Engineer: The target is the beta-lactamase hydrolase-like protein phosphatase-like domain-containing protein from Nostocales.

Target sequence: MHTIKKINNDLSICGQIDPEELKQLADEGYKSVLNLRSPDEQGFQDSEELDIQLLGLQYAHLPTKITEINPQIALQIFQKITELPKPTLIHCDSAVRAIAMVLMYIATKQGMCLEEAFKQAENLGLLENFVNVKS

Starting nanobody, numbered sequentially along the chain: QVQLQESGGGLVQAGGSLRLSCTYSGQISYFNITGWFRQAPGKERETVATILDDDEFIQYADAVKGRFTISRDNAKDTVYLEMNSLKPEDTAVYYCASLTVYGNPLNYSNWGQGTQVTVSS

Folding the sequences together gives this model.
Amino acid sequence: MHTIKKINNDLSICGQIDPEELKQLADEGYKSVLNLRSPDEQGFQDSEELDIQLLGLQYAHLPTKITEINPQIALQIFQKITELPKPTLIHCDSAVRAIAMVLMYIATKQGMCLEEAFKQAENLGLLENFVNVKS
Amino acid sequence: QVQLQESGGGLVQAGGSLRLSCTYSGQISYFNITGWFRQAPGKERETVATILDDDEFIQYADAVKGRFTISRDNAKDTVYLEMNSLKPEDTAVYYCASLTVYGNPLNYSNWGQGTQVTVSS
Repeated sequence: MHTIKKINNDLSICGQIDPEELKQLADEGYKSVLNLRSPDEQGFQDSEELDIQLLGLQYAHLPTKITEINPQIALQIFQKITELPKPTLIHCDSAVRAIAMVLMYIATKQGMCLEEAFKQAENLGLLENFVNVKS
Repeated sequence: QVQLQESGGGLVQAGGSLRLSCTYSGQISYFNITGWFRQAPGKERETVATILDDDEFIQYADAVKGRFTISRDNAKDTVYLEMNSLKPEDTAVYYCASLTVYGNPLNYSNWGQGTQVTVSS
């Protein structure tokens, strides 16, 4: 089980959620889930979308491959985060993609330009693993 | 504002071990990422390891996986880097940095002055 980490009042992140724990999201007051995993990842949960929707939560899925993160993809993810009803849970396999995107989102909403957000996330090691790797 | 102090560097022979400490104080947000970074002479600073809040959200650079372990002791406000099986290419100044969400969430917080790790062959 991956621990959900609250980043601020609106946004939380985690790794892959076990299906038996999805009810907890509704009980804790989340209104939406954003899944960043690609369907070809080992352990991808095919039933997650339906299970989340049956709990009354909004679900969005933006498959993001490790090697394809670039500014255009980041802006698509940021637009979806903005659109989703809050509180929103953003997740991937091990949470690292989610951490990177959420921190960059918050920074750009506070006025950081996207190029600087990428640079700072890279300096923290968040994008090197997200871009270069293996989970 | 978070304040950071590194310690534990030194000279060690290849194959040896060191433990670095990063002690922090000051205001801590909902969210606290701490990272260890290193810079060898003539090279750019690179990420070594990061830890979020506890040991469930940890990542390592490929070059150190299986040899280095990052951990956190919240009772001591300290993040550790346990370095085993050290190689001459691990020689660098090691820095820690911590991230908060109160200001710019991607901006470096305070950095320490660094601690030198030298691995002789």

Analyst: All structures and binding outcomes here are computed predictions, not measurements.

Engineer: The first design is Tyr30Asn/Gln59Arg/Pro105Arg. In CDR1, Tyr30 lies against target Ile7 and Asn8 and hydrogen-bonds to Asn9. CDR2's Gln59 meets target Val96, and CDR3's Pro105 meets target Ile106 and Ala107. Which way does predicted affinity shift?

Analyst: Upward, so these edits carry forward. The pose shifts, Asn30 has no steady partner, and Arg105 only grazes target Gln110. Arg59 keeps Val96, adds target Phe130 and hydrogen-bonds to the backbone of target Gly125 and Glu128. Arginine's reach and hydrogen-bond donors plausibly suit that loop, though no edit is isolated.

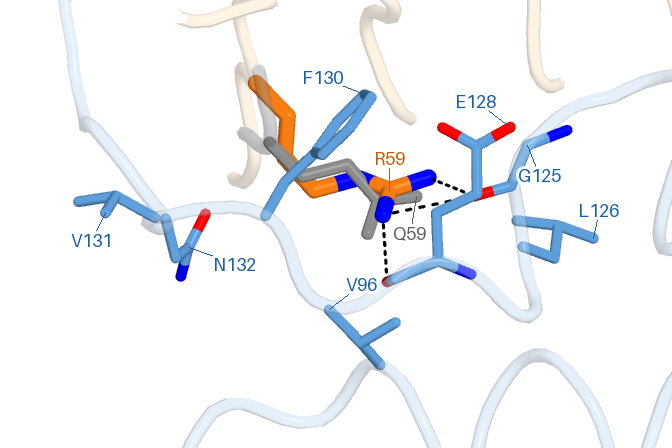
Gln59Arg near target Val96, Gly125, Glu128 and Phe130, with the old side chain gray, the new one orange and target residues blue. Dashes in these pictures mark polar contacts in a single prediction; the text follows the consensus of the predictions, so the two can differ.

Engineer: Leu52 in CDR2 rests against target Ile99. Would Leu52Ile make a poorer binder?

Analyst: No, a better one by prediction, and it is kept. Ile52 only brushes Ile99, so the contacts don't explain the gain.

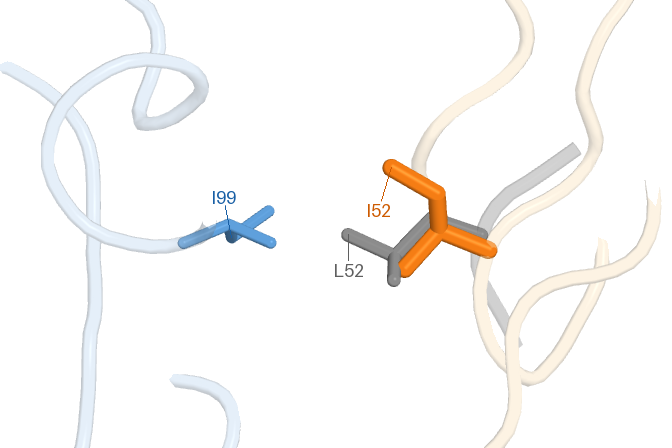
Leu52Ile beside target Ile99.

Engineer: In CDR3, Val101 contacts target Ile7, and Gly103 grazes target Asn8. Is binding better after Val101Ala/Gly103Asp, or not?

Analyst: It's predicted to be far worse. Neither new residue holds a contact, the pose shifts, and binder Phe31 loses target Leu103. Alanine may be too short for Ile7, and replacing glycine may strain the loop.

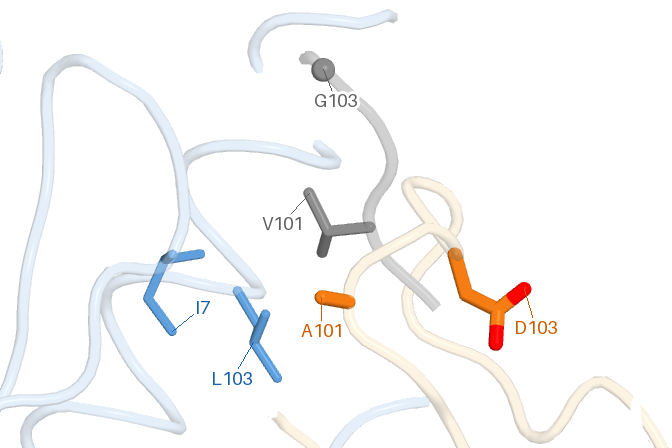
Val101Ala/Gly103Asp near target Ile7 and Leu103.

Engineer: CDR2's Asp53 forms a salt bridge with target Lys5. CDR3's Leu106 meets target Leu103 and Ile106, and its backbone hydrogen-bonds to target Gln110. Is Asp53Glu/Leu106Ile tighter or looser than the best design so far?

Analyst: Neither; predicted affinity is about the same, and the pair is left behind. Glu53 touches Lys5 without the salt bridge, while the new isoleucine adds target Ala107. A loss and a gain may cancel, or both may be minor.

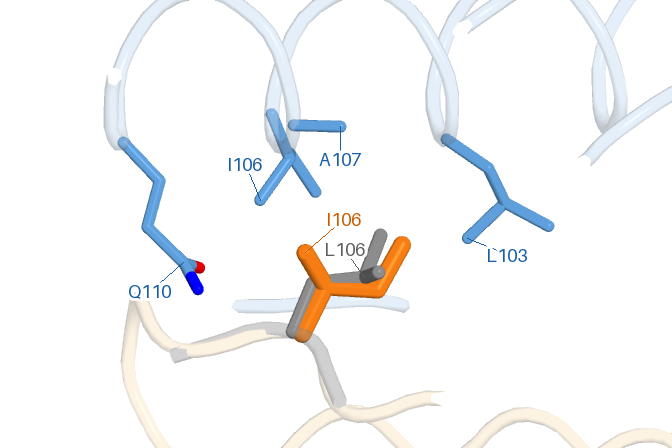
Leu106Ile beside target Leu103, Ile106, Ala107 and Gln110.

Engineer: CDR1's Phe31 covers target Lys5, Ile7 and Leu103, and CDR2's Glu56 hydrogen-bonds to target Thr3. Before I order Phe31Leu/Glu56Arg, does it hurt binding?

Analyst: Yes, predicted binding suffers. Leu31 loses Lys5, Arg56 makes only glancing contacts, and binder Arg59 loses its bonds to the target backbone. Leucine may cover too little surface, and a positive charge near Lys5 may be unwelcome.

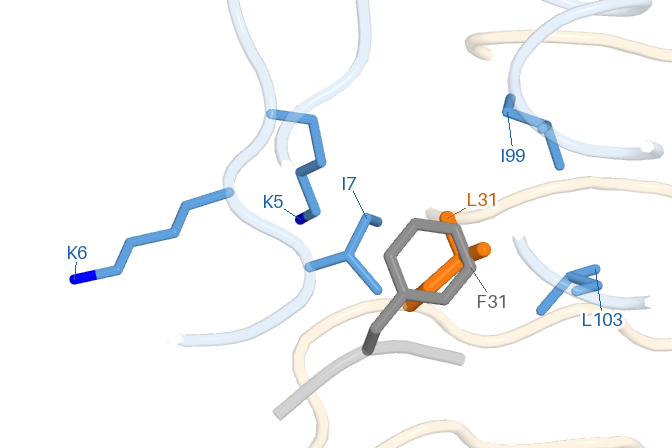
Phe31Leu near target Lys5, Ile7, Ile99 and Leu103.

Engineer: Phe31Trp/Arg59His changes that same phenylalanine and the arginine that grips the target's Gly125 and Glu128 backbone. True or false: it strengthens binding.

Analyst: False; modelled binding gets weaker. Trp31 trades target Lys5 for Ile99. His59 touches target Phe130 and hydrogen-bonds to Glu128, but loses Val96 and Gly125. Histidine is probably too short to span that site, though tryptophan may share the blame.

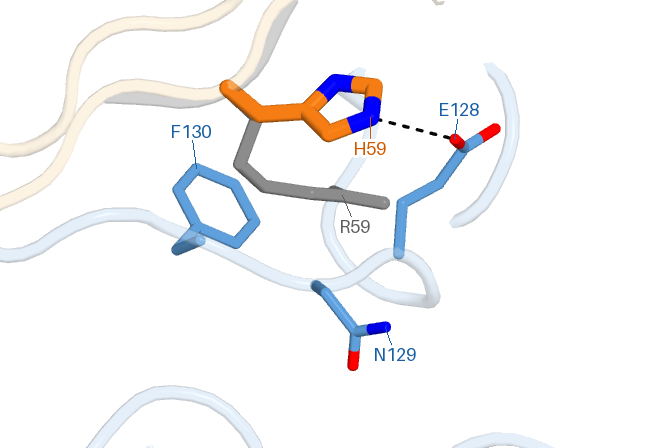
Arg59His near target Glu128, Asn129 and Phe130, with the old binder laid onto the new pose.

Engineer: Next is Phe31Tyr/Asp54Gly/Asp55Glu. Phe31 still meets target Lys5, Ile7 and Leu103. In CDR2, Asp54 salt-bridges to Lys5, and Asp55 has no steady partner. Which way does affinity move?

Analyst: Downward, the prediction says. Tyr31 exchanges Leu103 for target Ile99, Gly54 loses the salt bridge, and Glu55 merely skims target Val133. Removing a charge partner for Lys5, or bringing a hydroxyl to a hydrophobic patch, could each be costly.

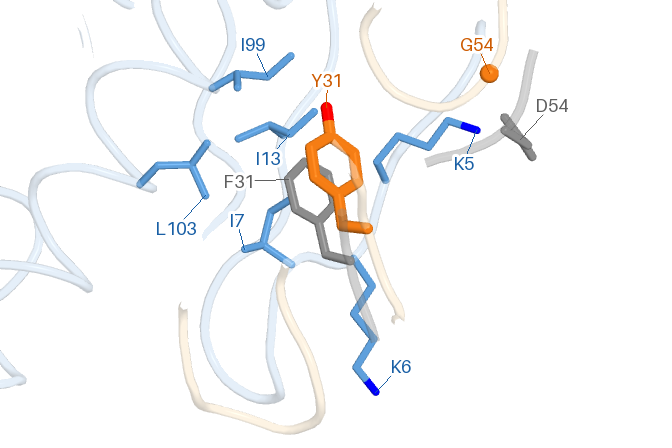
Phe31Tyr/Asp54Gly near target Lys5, Ile7, Ile99 and Leu103.

Engineer: Ile33 in CDR1 sits against target Leu126. Suppose Ile33Ser were present. Would the binder be poorer?

Analyst: Yes, far poorer in the prediction. Ser33 loses Leu126 and hardly reaches target Leu124, and binder Tyr108 loses Leu124 too. This edit stands alone, so the cost belongs to it. A small polar side chain probably leaves a gap among the target's leucines.

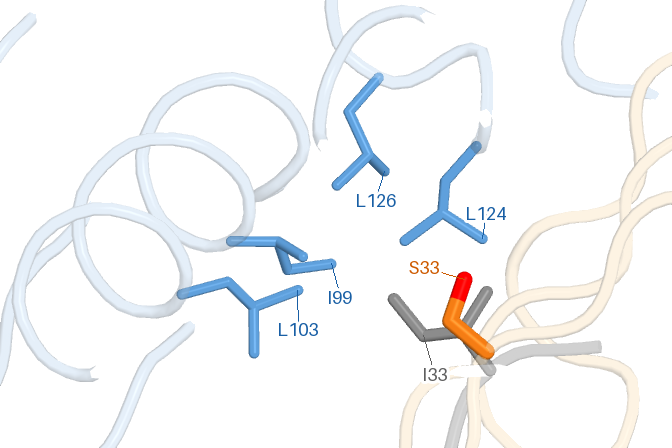
Ile33Ser near target Ile99, Leu103, Leu124 and Leu126.

Engineer: CDR3's Leu99 contacts target Leu103 and Leu124, while Leu106 meets target Leu103, Ile106 and Gln110. Is binding better after Leu99Val/Leu106Ile?

Analyst: Better, yes, as modelled, and both edits carry forward. Val99 keeps only Leu124, and the new isoleucine again adds target Ala107. These beta-branched side chains may fit the target's helices more snugly. Leu106Ile gave no net gain alongside Asp53Glu, which hints at a role for valine, but neither edit appears alone.

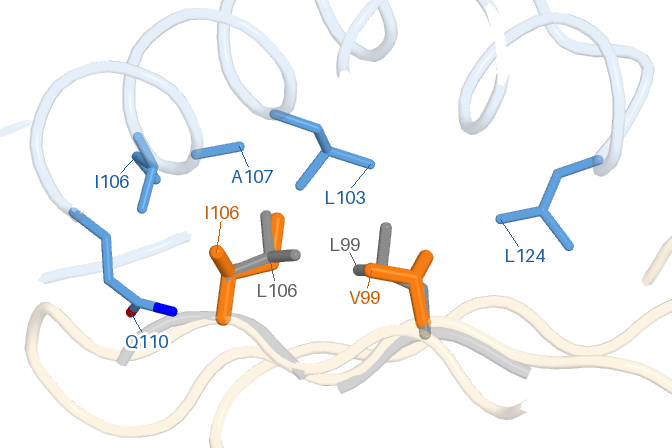
Leu99Val/Leu106Ile near target Leu103, Ile106, Ala107, Gln110 and Leu124.

Engineer: Asn30 now grazes target Lys6 and Ile7, and Val101 contacts Ile7. CDR3's Asn104 lightly touches target Asn8, Ile106 and Gln110. Is Asn30Lys/Val101Phe/Asn104Leu tighter or looser than the best design so far?

Analyst: Much looser, by prediction. Lys30 has no steady contact, Leu104's backbone bonds to Gln110, and Phe101 spreads across target Ile7, Leu103 and Ile106. Meanwhile binder Phe31 loses Leu103, and binder Tyr108 loses target Leu124. The new ring may crowd out its neighbours, so added contacts need not mean a better fit.

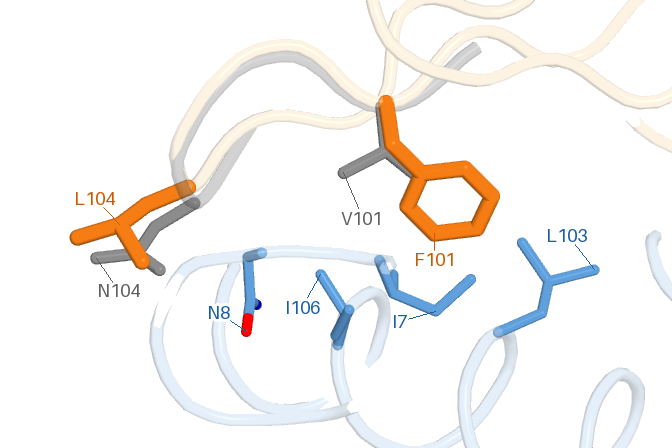
Val101Phe/Asn104Leu near target Ile7, Asn8, Leu103 and Ile106.

Engineer: Glu56 has no steady target contact at this point. Before Glu56Asp goes on the order sheet, does it hurt binding?

Analyst: No, it's predicted to be essentially neutral, and Glu56 stays. Asp56 just brushes target Ser135. Shortening a largely unengaged side chain while keeping its charge probably changes little.

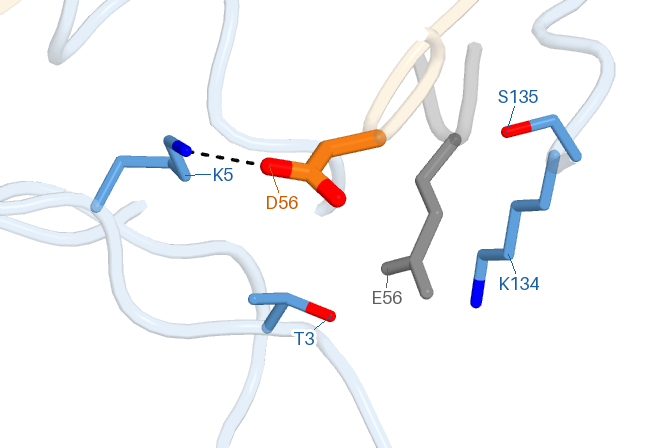
Glu56Asp near target Thr3, Lys5, Lys134 and Ser135.

Engineer: Asp53 holds its salt bridge to target Lys5, Asp55 remains free, and Asn104 skims target Asn8, Ile106 and Gln110. True or false: Asp53Gln/Asp55Tyr/Asn104Ser strengthens binding.

Analyst: False; binding is expected to weaken. Tyr55 gains target Thr3, Ile13 and Ile99, and Ser104 keeps the same light contacts. Neutral Gln53 loses the salt bridge. Yet the Asp53Glu design lost it without a net penalty, so removing negative charge near Lys5, or accommodating the tyrosine, may matter more than that particular bond.

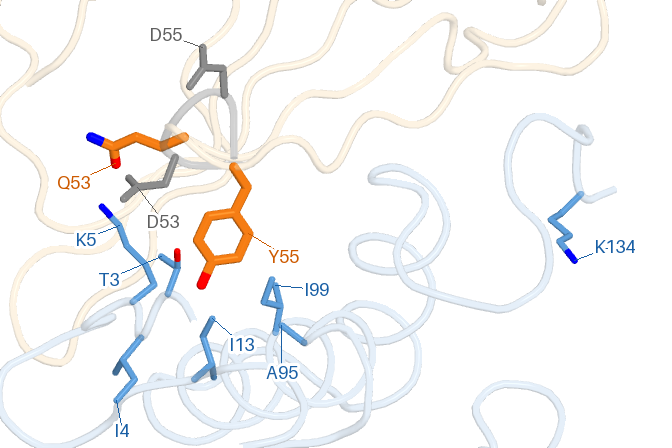
Asp53Gln/Asp55Tyr near target Thr3, Lys5, Ile13 and Ile99.

Engineer: CDR2's Phe57 contacts target Ala95, Arg59 spans target Val96, Gly125, Glu128 and Phe130, and Val99 meets target Leu124. Where does Phe57Tyr/Arg59Trp/Val99Phe send affinity?

Analyst: Sharply downward in the prediction. Tyr57 adds target Asn132 and Phe99 keeps Leu124, but Trp59 retains only Phe130. Binder Ile33 loses target Leu126, and binder Thr47 loses Glu128 and Phe130. Tryptophan likely cannot reproduce arginine's hydrogen bonds, and the added bulk may disturb the surrounding fit.

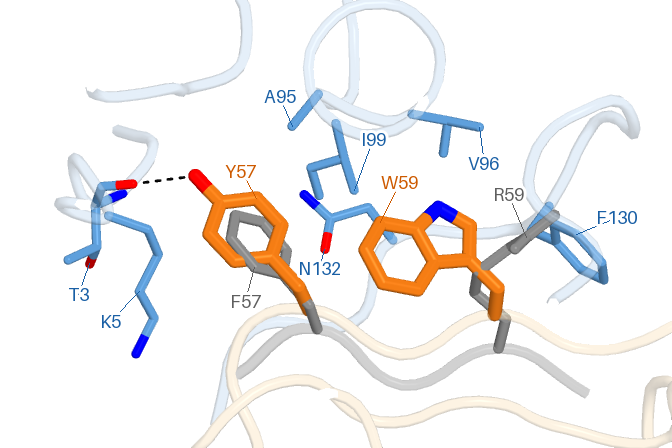
Phe57Tyr/Arg59Trp near target Ala95, Val96, Phe130 and Asn132.

Engineer: Suppose the unengaged Glu56 were changed by Glu56Ser. Would that give a poorer binder?

Analyst: No, about as good as before by prediction, and it isn't adopted. Ser56 hydrogen-bonds to target Lys5, but a bond at the interface edge may gain little over one to water.

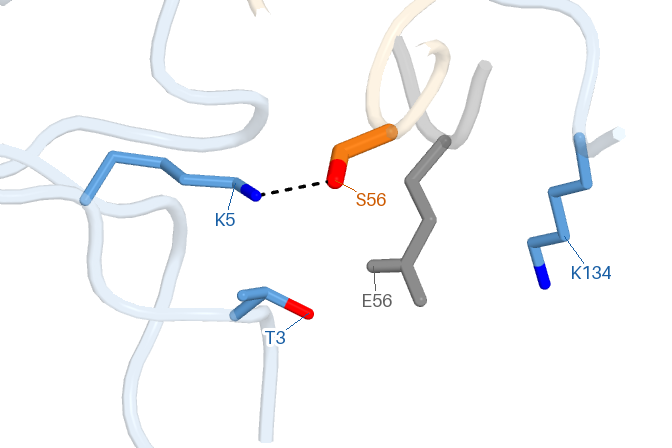
Glu56Ser near target Thr3, Lys5 and Lys134.

Engineer: Asp54 now only grazes target Lys5. Is binding better after Asp54Glu, or not?

Analyst: Not better; predicted binding is essentially unchanged, so Asp54 stays. Glu54 has no steady contact. The charge is preserved, and there was probably little direct interaction to lose.

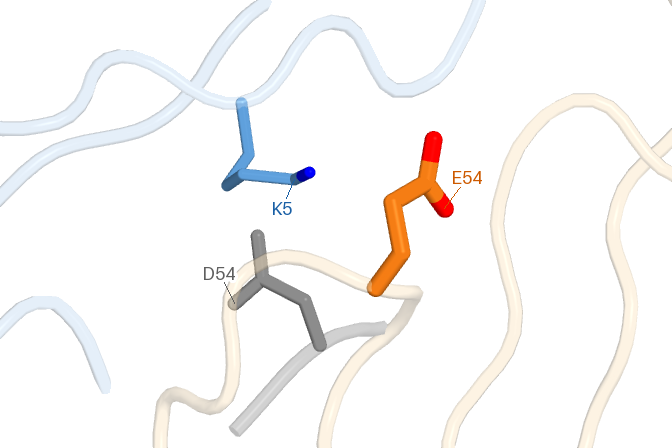
Asp54Glu near target Lys5.

Engineer: In CDR3, Val99 meets target Leu124. Binder Ile106 contacts target Leu103, Ile106 and Ala107, with a backbone bond to Gln110, and Tyr108 covers target Met112, Gln120 and Leu124. Is Val99Pro/Ile106Leu/Tyr108Leu tighter or looser than the best design so far?

Analyst: Far looser, as computed. Pro99 and Leu108 both add target Leu103, but Leu106 loses the Gln110 bond and binder Ile33 loses target Leu126. Leucine at 106 served in earlier designs, so proline's backbone restriction or the missing tyrosine ring is the likelier cause.

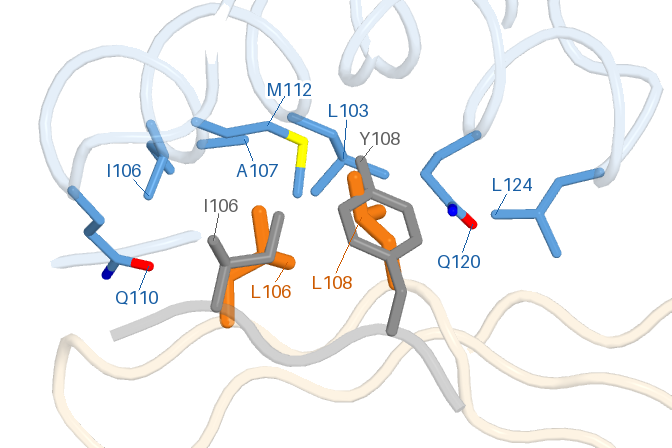
Ile106Leu/Tyr108Leu near target Leu103, Ile106, Ala107, Gln110, Met112, Gln120 and Leu124.

Engineer: Which design is best overall?

Analyst: The one carrying Tyr30Asn/Leu52Ile/Gln59Arg/Leu99Val/Pro105Arg/Leu106Ile. It is predicted to bind far better than the start, and its modelled interface is confident.

Final sequence: QVQLQESGGGLVQAGGSLRLSCTYSGQISNFNITGWFRQAPGKERETVATIIDDDEFIRYADAVKGRFTISRDNAKDTVYLEMNSLKPEDTAVYYCASVTVYGNRINYSNWGQGTQVTVSS

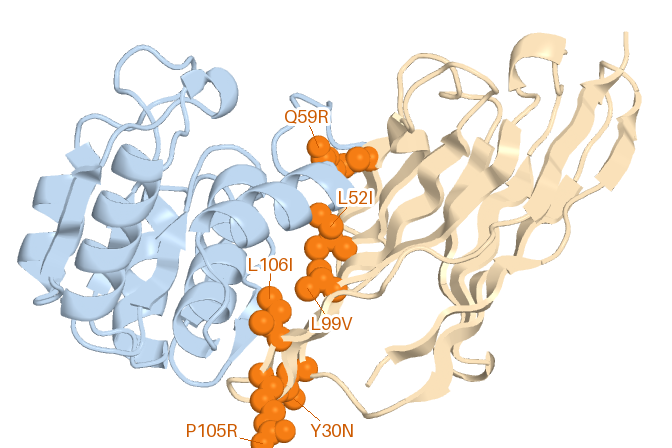
The whole final complex, with the target pale blue, the binder pale orange and side chains that differ from the start as orange spheres.

Engineer: What does this target want from a binder?

Analyst: The predictions favor well-fitted hydrophobic side chains over the target's helices and the adjoining strand and loop. The clearest case is binder Ile33 against target Leu126. Binder Phe31 covers target Lys5, Ile7, Ile99 and Leu103, and Val101 meets Ile7. Binder Val99 and Tyr108 share target Leu124, while binder Ile106 lies along target Leu103, Ile106 and Ala107. Isoleucine is also preferred to leucine at binder position 52.

Among polar residues, they favor a long hydrogen-bond donor, binder Arg59, for the backbone of target Gly125 and Glu128, and an acidic residue at binder position 53 near target Lys5. Binder position 54 accepts either acid, and 56 accepts either acid or serine.

They disfavor a small polar residue at binder position 33. Designs that replace Phe31, Arg59 or Val101, put phenylalanine or proline at 99, or remove the acid at 53 or 54 also fare worse, although those warnings come from combined edits and are less certain.